The target was an ABC transporter from Cyanobacteriota, possibly represented by a single domain.

Target sequence: MVKDSQVTITRIRMRIPKTLQREPVISTLVSEYGLRVTITAALLGVNGKEDGWFDLHLQGNQNQLDRGIHYLTSLNIEVWLEGESEGIV

Starting nanobody sequence, numbered sequentially along the chain: DVQLQASGGGSVQAGGSLRLSCVASQNVSSFYFMGWYRQVPGSQRERVALITRVGTVYAGSVEGRFTISRDNAKNSIYLQMNNLKPEDSAVYYCRALRRGSYWGQGTQVTVSS

Folding the sequences together gives this model.
Amino acid sequence: MVKDSQVTITRIRMRIPKTLQREPVISTLVSEYGLRVTITAALLGVNGKEDGWFDLHLQGNQNQLDRGIHYLTSLNIEVWLEGESEGIV
Amino acid sequence: DVQLQASGGGSVQAGGSLRLSCVASQNVSSFYFMGWYRQVPGSQRERVALITRVGTVYAGSVEGRFTISRDNAKNSIYLQMNNLKPEDSAVYYCRALRRGSYWGQGTQVTVSS
């Protein structure tokens, strides 16, 4: 059983390949993986000609984070961790 | 402050096998993922295989031929590469994700026809 009171705020940067421009990546992190997601920066191509770059704060317990990061990697999304801090529940 | 040491590269004939190893200075189960990337001169480094805390992910070009595994007792991950093809020739890099992205030194894999 994952301990829901132990929530972390994990800062990631991700690059979403332009081939995934119609994939609902961020909404899936919320709806399927239970993460609270804050978009802290974004750089998007207007016509889908460039990769999308996102800085996110992911808030969740360890299981939610593990499953969410696996989801991102399964789509060939490159992920970098920028930092971690514990959130207040 | 994760150190990664990759090894196991070499030369083989097409159809052959090689096993890459990557030893970490910390418990390999503590990373969000570890995995292998490869690079041919003049190209971008490409993802080959990852092992996360919940499963594995493969590039389509290697699925069914390569197997990534983790041995917590040896603080290592491995890449078993079977049915090697000349297009698999590259420098292979180990990567780990925890509080940053960590890379090992590359190991050369050369596959001759």
């Amino acid at each position: 059983m994952v301990k829901d009171s132990q929530v972390t705020i994990t800062r990631i940067r991700m690059r979403i390949p332009k081939t995934l421009q119609r994939e609902p990546v961020i909404s899936t992190l919320v709806s399927e993986y239970g993460l609270r997601v804050t978009i802290t920066a974004a750089l998007l191509g207007v016509n889908g000609k460039e990769d999308g770059w996102f800085d996110l704060h992911l808030q969740g317990n360890q299981n939610q984070l593990d499953r969410g990061i696996h989801y991102l990697t399964s789509l060939n999304i490159e992920v970098w961790l920028e930092g971690e801090s514990e959130g207040i529940v | 402050d994760v150190q990664l040491q990759a090894s196991g590269g070499g030369s083989v004939q097409a159809g052959g096998s090689l096993r890459l190893s990557c030893v970490a200075s910390q418990n390999v189960s503590s990373f969000y993922f570890m995995g292998w990337y490869r690079q041919v001169p003049g190209s971008q480094r490409e993802r080959v295989a990852l092992i996360t805390r919940v499963g594995t992910v493969y590039a389509g070009s290697v699925e069914g031929r390569f197997t990534i595994s983790r041995d917590n007792a040896k603080n290592s991950i491995y890449l078993q590469m079977n049915n090697l093809k000349p297009e698999d020739s590259a420098v292979y890099y180990c990567r780990a994700l925890r509080r940053g992205s960590y890379w090992g030194q590359g190991t050369q894999v050369t596959v001759s026809s």

All structures and outcomes described here came from computation, and none reflects a measured affinity.

## Variant 1: position 54

The replacement p.Val54Ile, in CDR2, was predicted to leave the stability of the complex essentially unchanged. Val54 had rested against His70 of the target's helix, and the longer isoleucine also reached target Asp66 and Arg67. The wider contact brought no evident benefit, and the starting sequence remained the working design.

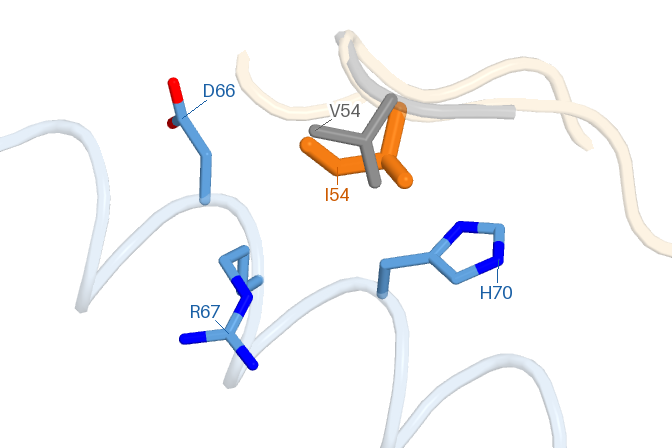
The p.Val54Ile replacement beside Asp66, Arg67 and His70, with the old side chain gray, the new one orange and target residues blue. These views use one predicted model apiece and draw its polar contacts as dashes; a bond that most other predictions lack is treated as absent in the text.

## Variant 2: positions 50, 52 and 95

Together, p.Leu50Tyr, p.Thr52Asp and p.Arg95Lys were predicted to destabilize the complex and were not retained. In CDR2, Leu50 had packed against target Thr73, and Thr52 had hydrogen-bonded to His70. In CDR3, Arg95 had formed a salt bridge with target Glu78 and a hydrogen bond to the Val79 backbone. The variant could not be placed reliably on the target. Lysine preserves charge but lacks arginine's branched array of hydrogen-bond donors, although either CDR2 replacement could equally have been responsible.

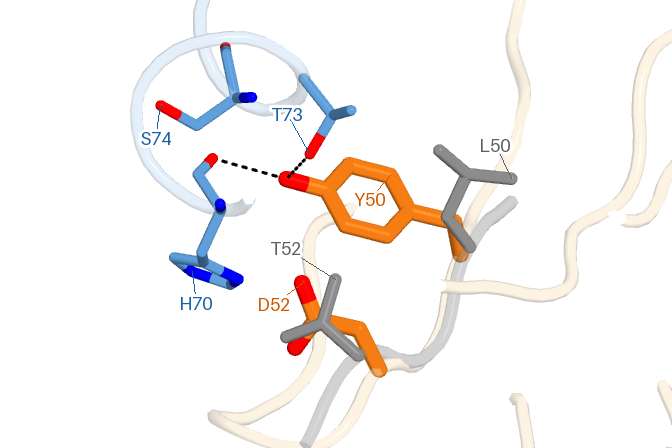
The p.Leu50Tyr and p.Thr52Asp replacements with target His70, Thr73 and Ser74.

## Variant 3: positions 50, 57 and 99

Combining p.Leu50His, p.Val57Tyr and p.Arg99Tyr led to a large predicted destabilization, so the working design stood. Binder Leu50 and Val57 had both lain against target Thr73, with Val57 also meeting Ser74, whereas Arg99 in CDR3 only grazed Leu81 and Glu84. No dependable binding mode emerged. Rigid rings may have fitted poorly where aliphatic side chains had met the helix.

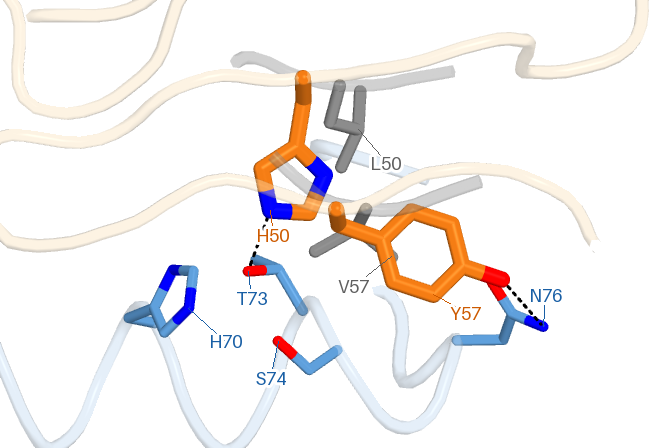
The p.Val57Tyr and p.Leu50His replacements near target His70, Thr73, Ser74 and Asn76.

## Variant 4: positions 33, 54 and 57

The variant carrying p.Phe33Tyr, p.Val54Ala and p.Val57Gln was predicted to destabilize the complex severely and was discarded. Phe33 in CDR1 had contacted target Thr73, while the two valines covered His70, Thr73 and Ser74. The new arrangement was uncertain, but each replacement either added polarity or removed nonpolar surface, which together may have weakened packing along the helix.

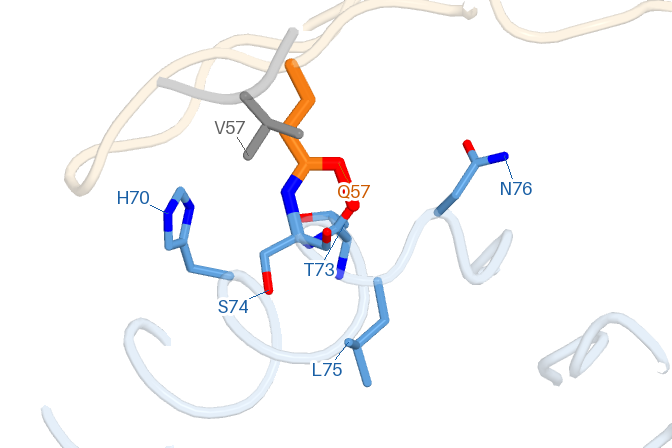
The p.Val57Gln replacement with target His70, Thr73, Ser74, Leu75 and Asn76.

## Variant 5: position 32

On its own, p.Tyr32Ser was predicted to destabilize the complex greatly and was rejected. This CDR1 tyrosine had packed against target Ile69 and Leu81 and hydrogen-bonded to Glu84. With serine, the nanobody had no well-defined position on the target. Serine retains a hydroxyl but has little reach or hydrophobic surface, suggesting that the site needed nonpolar bulk.

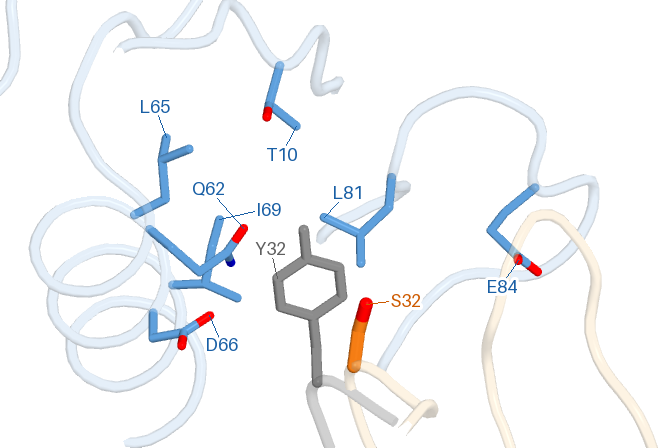
The p.Tyr32Ser replacement amid target Thr10, Gln62, Leu65, Asp66, Ile69, Leu81 and Glu84.

## Variant 6: position 101

The CDR3 replacement p.Ser101Asp was predicted to stabilize the complex, and this variant became the working design. Serine and aspartate alike made only glancing contact with target Trp80, so the contacts did not explain the gain. An effect of the added charge on the arginine-rich CDR3 loop was one possibility.

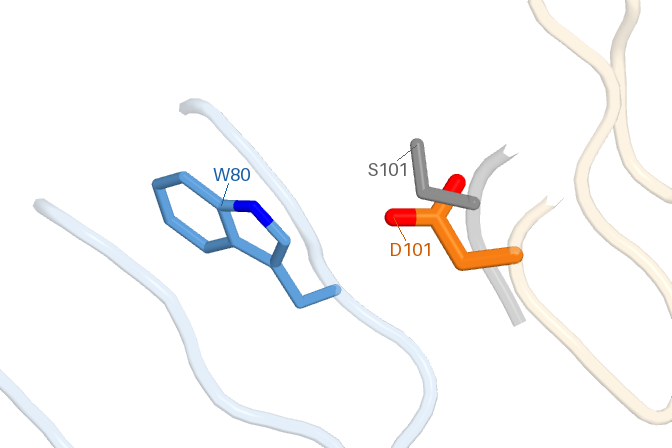
The p.Ser101Asp replacement next to target Trp80.

## Variant 7: position 54

Introducing p.Val54Asn caused a large predicted loss of stability, and valine was kept. Asparagine preserved the contact with target His70 and added one with Arg67, so lost contact was not the explanation. More plausibly, its polar amide gave up hydration without finding a compensating hydrogen bond, whereas valine and isoleucine offered a nonpolar surface to the histidine ring.

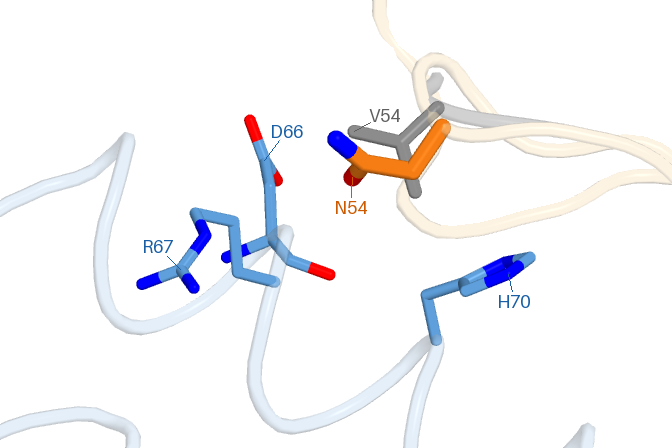
The p.Val54Asn replacement beside target Asp66, Arg67 and His70.

## Variant 8: position 54

Tested again, now alongside Asp101, p.Val54Ile was predicted neither to stabilize nor to destabilize the complex appreciably. Isoleucine once more extended the contact from target His70 to Asp66 and Arg67. The site appeared to accept either branched hydrophobic residue, and the working design retained valine.

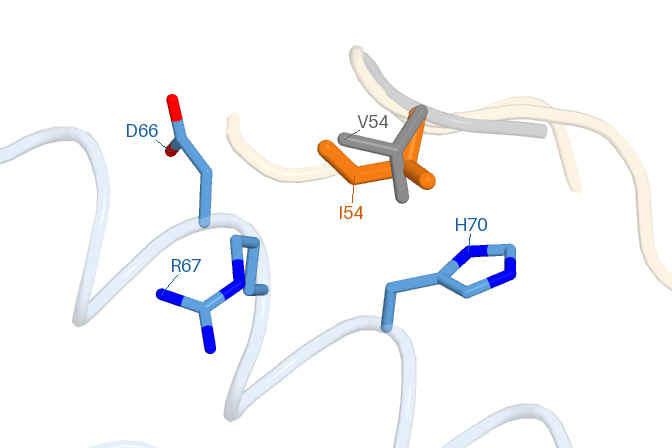
The p.Val54Ile replacement in the Asp101 background, with target Asp66, Arg67 and His70.

## Variant 9: positions 29, 32 and 57

The combination of p.Ser29Asp, p.Tyr32Phe and p.Val57Thr was predicted to destabilize the complex and was not adopted. Binder position 29, in CDR1, had no persistent target contact before or after. Phe32 lost the tyrosine's hydrogen bond to target Glu84, still met Ile69, and also packed against Thr10 and Leu81. Thr57 kept valine's contacts with Thr73 and Ser74, and binder Leu97 gained one with target Val79. The missing hydrogen bond or the greater polarity at position 57 might have contributed, but neither was tested alone.

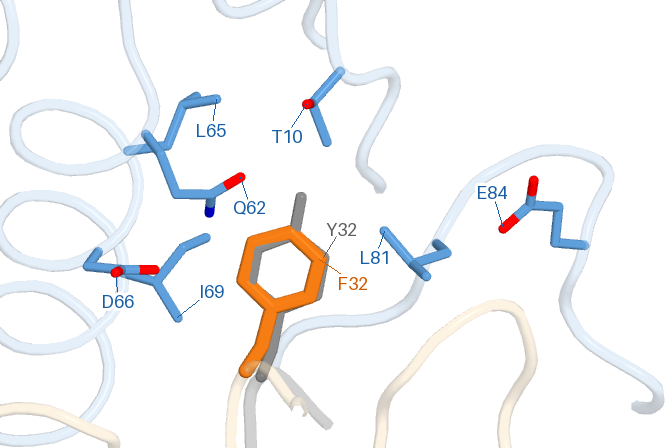
The p.Tyr32Phe replacement amid target Thr10, Gln62, Leu65, Asp66, Ile69, Leu81 and Glu84.

## Variant 10: positions 32, 54 and 99

Applied together, p.Tyr32Leu, p.Val54Ile and p.Arg99Asn were predicted to stabilize the complex, and all three entered the working design. Leu32 exchanged the tyrosine's contacts with target Ile69 and Glu84 for packing against Leu65, a hydrophobic partner on the helix. Ile54 again spanned Asp66, Arg67 and His70, while Asn99 brushed Leu81 and no longer reached Glu84. Because isoleucine alone had been neutral, the gain probably involved position 32 or 99, though these could not be separated. The hydrogen bond to Glu84 was evidently dispensable in this setting.

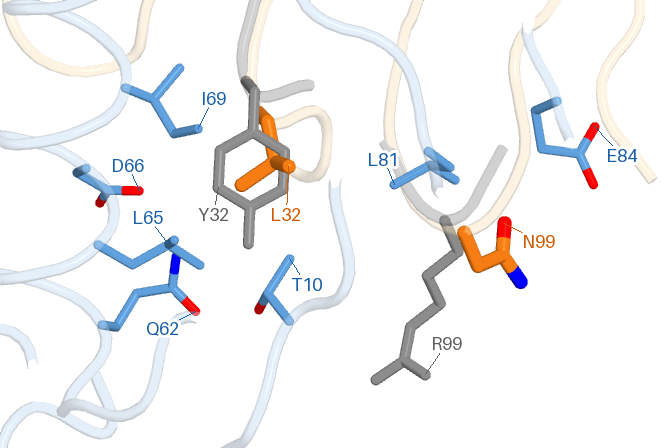
The p.Tyr32Leu and p.Arg99Asn replacements with target Thr10, Gln62, Leu65, Asp66, Ile69, Leu81 and Glu84.

## Variant 11: positions 53, 95 and 100

With p.Arg53Glu, p.Arg95Tyr and p.Gly100Met, the complex was predicted to be strongly destabilized, and none was kept. Arg53 in CDR2 had formed a salt bridge with target Asp66, as Arg95 had with Glu78, while Gly100 in CDR3 scarcely met Leu81. No trustworthy model of binding resulted. Removing both cationic partners and placing a carboxylate near Asp66 offered a plausible electrostatic explanation.

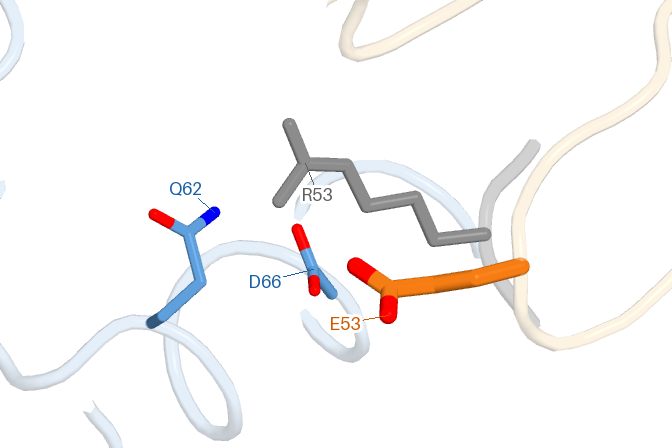
The p.Arg53Glu replacement, superposed on the working design's pose, with target Gln62 and Asp66.

## Variant 12: positions 32, 53 and 98

The replacements p.Leu32Val, p.Arg53Phe and p.Arg98Thr were jointly predicted to destabilize the complex substantially and were dropped. Binder Leu32 had met target Leu65, Arg53 had paired with Asp66, and Arg98 in CDR3 had lightly touched Leu81. The new contacts could not be established. Valine may have been too short to reach Leu65, and phenylalanine could not supply a salt bridge.

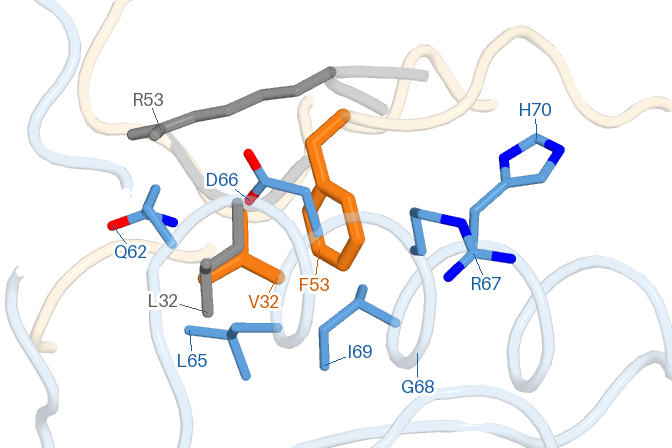
The p.Arg53Phe and p.Leu32Val replacements, superposed on the working design's pose, with target Gln62 and Leu65 through His70.

## Variant 13: positions 33, 95 and 101

For p.Phe33Glu, p.Arg95Leu and p.Asp101Asn, the prediction was a marked destabilization, leaving the working design unaltered. Binder Phe33 had by then been packing against both Ile69 and Thr73 of the target, while Asp101 lay at the fringe near Trp80 and Ile88. The variant's orientation was unresolved. Glutamate would have brought charge to a largely nonpolar patch, and leucine could reproduce neither of Arg95's polar bonds to the target strand.

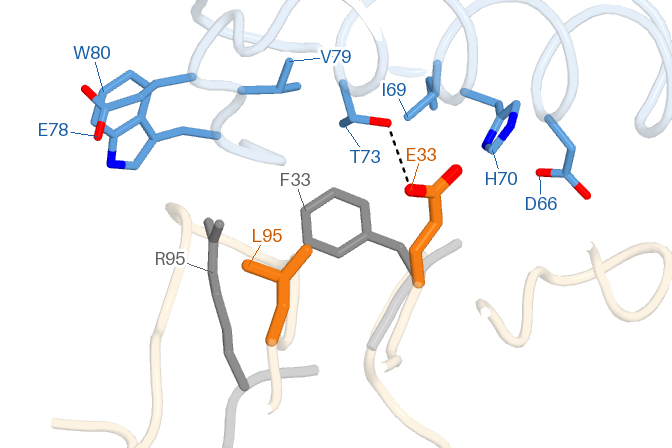
The p.Phe33Glu and p.Arg95Leu replacements with target Asp66, Ile69, His70, Thr73, Glu78, Val79 and Trp80.

## Variant 14: positions 33, 95 and 99

Making p.Phe33Leu, p.Arg95Ala and p.Asn99Asp together was predicted to destabilize the complex heavily, and the variant was set aside. It yielded no convincing docked structure. Leucine kept position 33 hydrophobic but offered less surface to target Ile69 and Thr73, and Asn99 had only skimmed Leu81. Alanine removed the means of bonding to Glu78 and Val79, a likely cost, although Arg95 was never replaced alone.

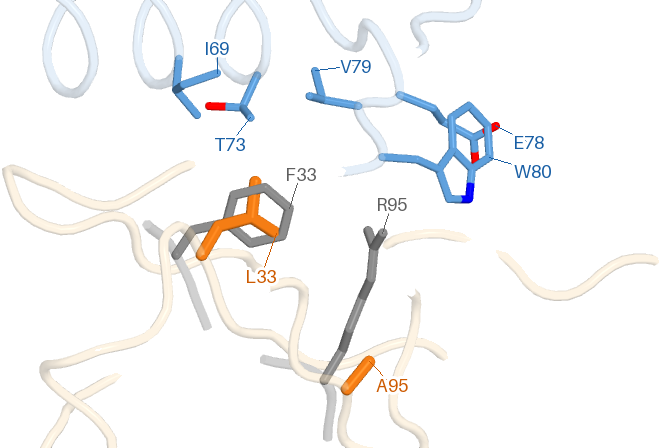
The p.Phe33Leu and p.Arg95Ala replacements with target Ile69, Thr73, Glu78, Val79 and Trp80.

## Variant 15: position 98

The single replacement p.Arg98Gly was predicted to stabilize the complex and was incorporated into the working design. Binder position 98 made only marginal contact with target Leu81 in either form, but neighbouring Leu97 gained packing against target Val79 and Trp80. The benefit therefore seemed indirect: glycine's backbone freedom, or the removal of a bulky side chain, may have let CDR3 settle against the strand.

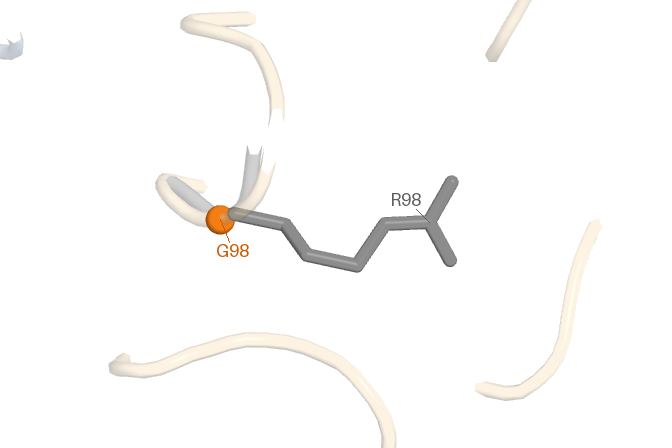
The p.Arg98Gly replacement, with no target residue close enough to be drawn.

## Variant 16: positions 50, 52 and 101

The set p.Leu50Val, p.Thr52Ile and p.Asp101Thr produced a pronounced predicted destabilization and was not carried forward. The binding geometry was left in doubt. Isoleucine lacked the hydroxyl with which Thr52 could bond to target His70, and valine shortened the side chain facing Thr73. Threonine also displaced Asp101, which had been favorable despite only slight contact with Trp80, Leu81 and Glu84. Any of these could have mattered.

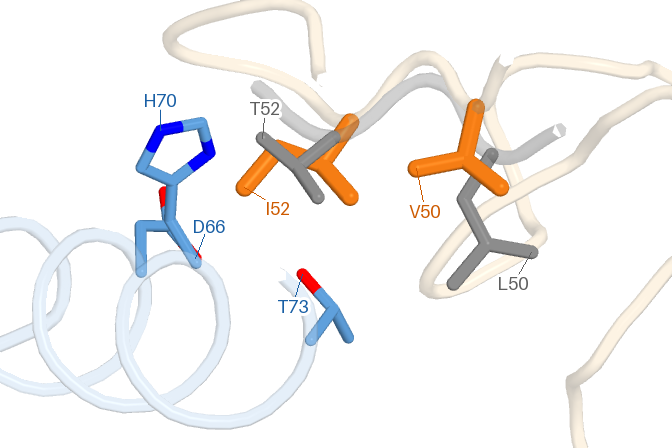
The p.Thr52Ile and p.Leu50Val replacements with target Asp66, His70 and Thr73.

## Variant 17: positions 33, 52 and 53

Collectively, p.Phe33Met, p.Thr52Glu and p.Arg53Tyr were predicted to destabilize the complex sharply, and the working design was retained. The original residues had all engaged the target helix, at Ile69 and Thr73, His70, and Asp66, respectively. The variant had no credible placement. Exchanging a ring for a flexible chain, lengthening a short hydrogen-bonding residue and removing a positive charge may each have reduced complementarity.

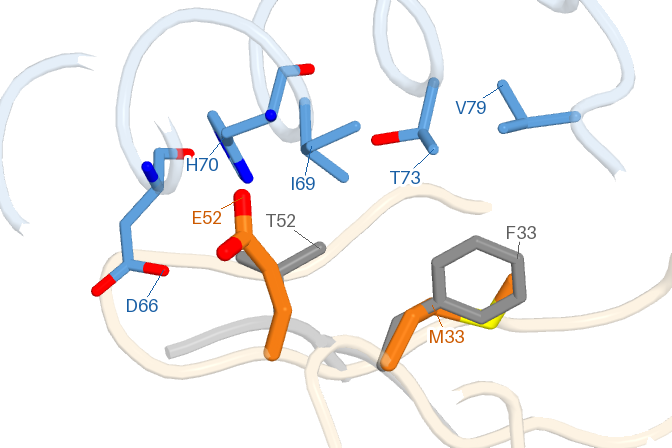
The p.Thr52Glu and p.Phe33Met replacements, superposed on the working design's pose, with target Asp66, Ile69, His70, Thr73 and Val79.

## The resulting design and the target's preferences

The best design was variant 15, which carried p.Tyr32Leu, p.Val54Ile, p.Arg98Gly, p.Arg99Asn and p.Ser101Asp. Its interface was modelled with confidence, and its complex was predicted to be far more stable than the starting one.

Final sequence: DVQLQASGGGSVQAGGSLRLSCVASQNVSSFLFMGWYRQVPGSQRERVALITRIGTVYAGSVEGRFTISRDNAKNSIYLQMNNLKPEDSAVYYCRALGNGDYWGQGTQVTVSS

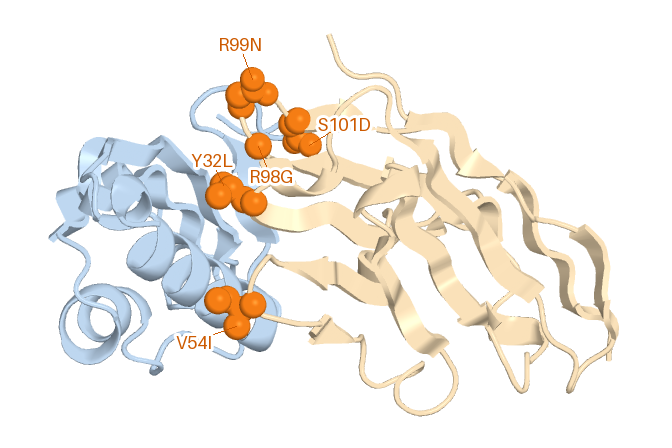
The final complex, with the target pale blue, the binder pale orange and side chains differing from the start shown as orange spheres.

The predictions favored a binder with arginines facing the target's acidic residues: Arg53 at Asp66, and Arg95 and framework Arg47 at Glu78. Arg47 also bonded to the target backbone at Thr73 and Ile77, and framework Tyr37 to Glu78, although neither binder residue was varied. Along the helix, the favored design presented nonpolar side chains at binder positions 32, 33, 50, 54 and 57, with a short hydrogen-bonding threonine at 52 for His70. Leu97 covered the target strand from Val79 to Leu81, and the more peripheral CDR3 positions did well with Gly98, Asn99 and Asp101.

The clearest replacements to avoid were serine at position 32 and asparagine at 54, each predicted to be strongly destabilizing alone. Every variant that altered Phe33, Leu50, Thr52, Arg53, Val57 or Arg95 was also disfavored, but always with other replacements present. The predictions thus favored preserving this group, without showing that each member was essential.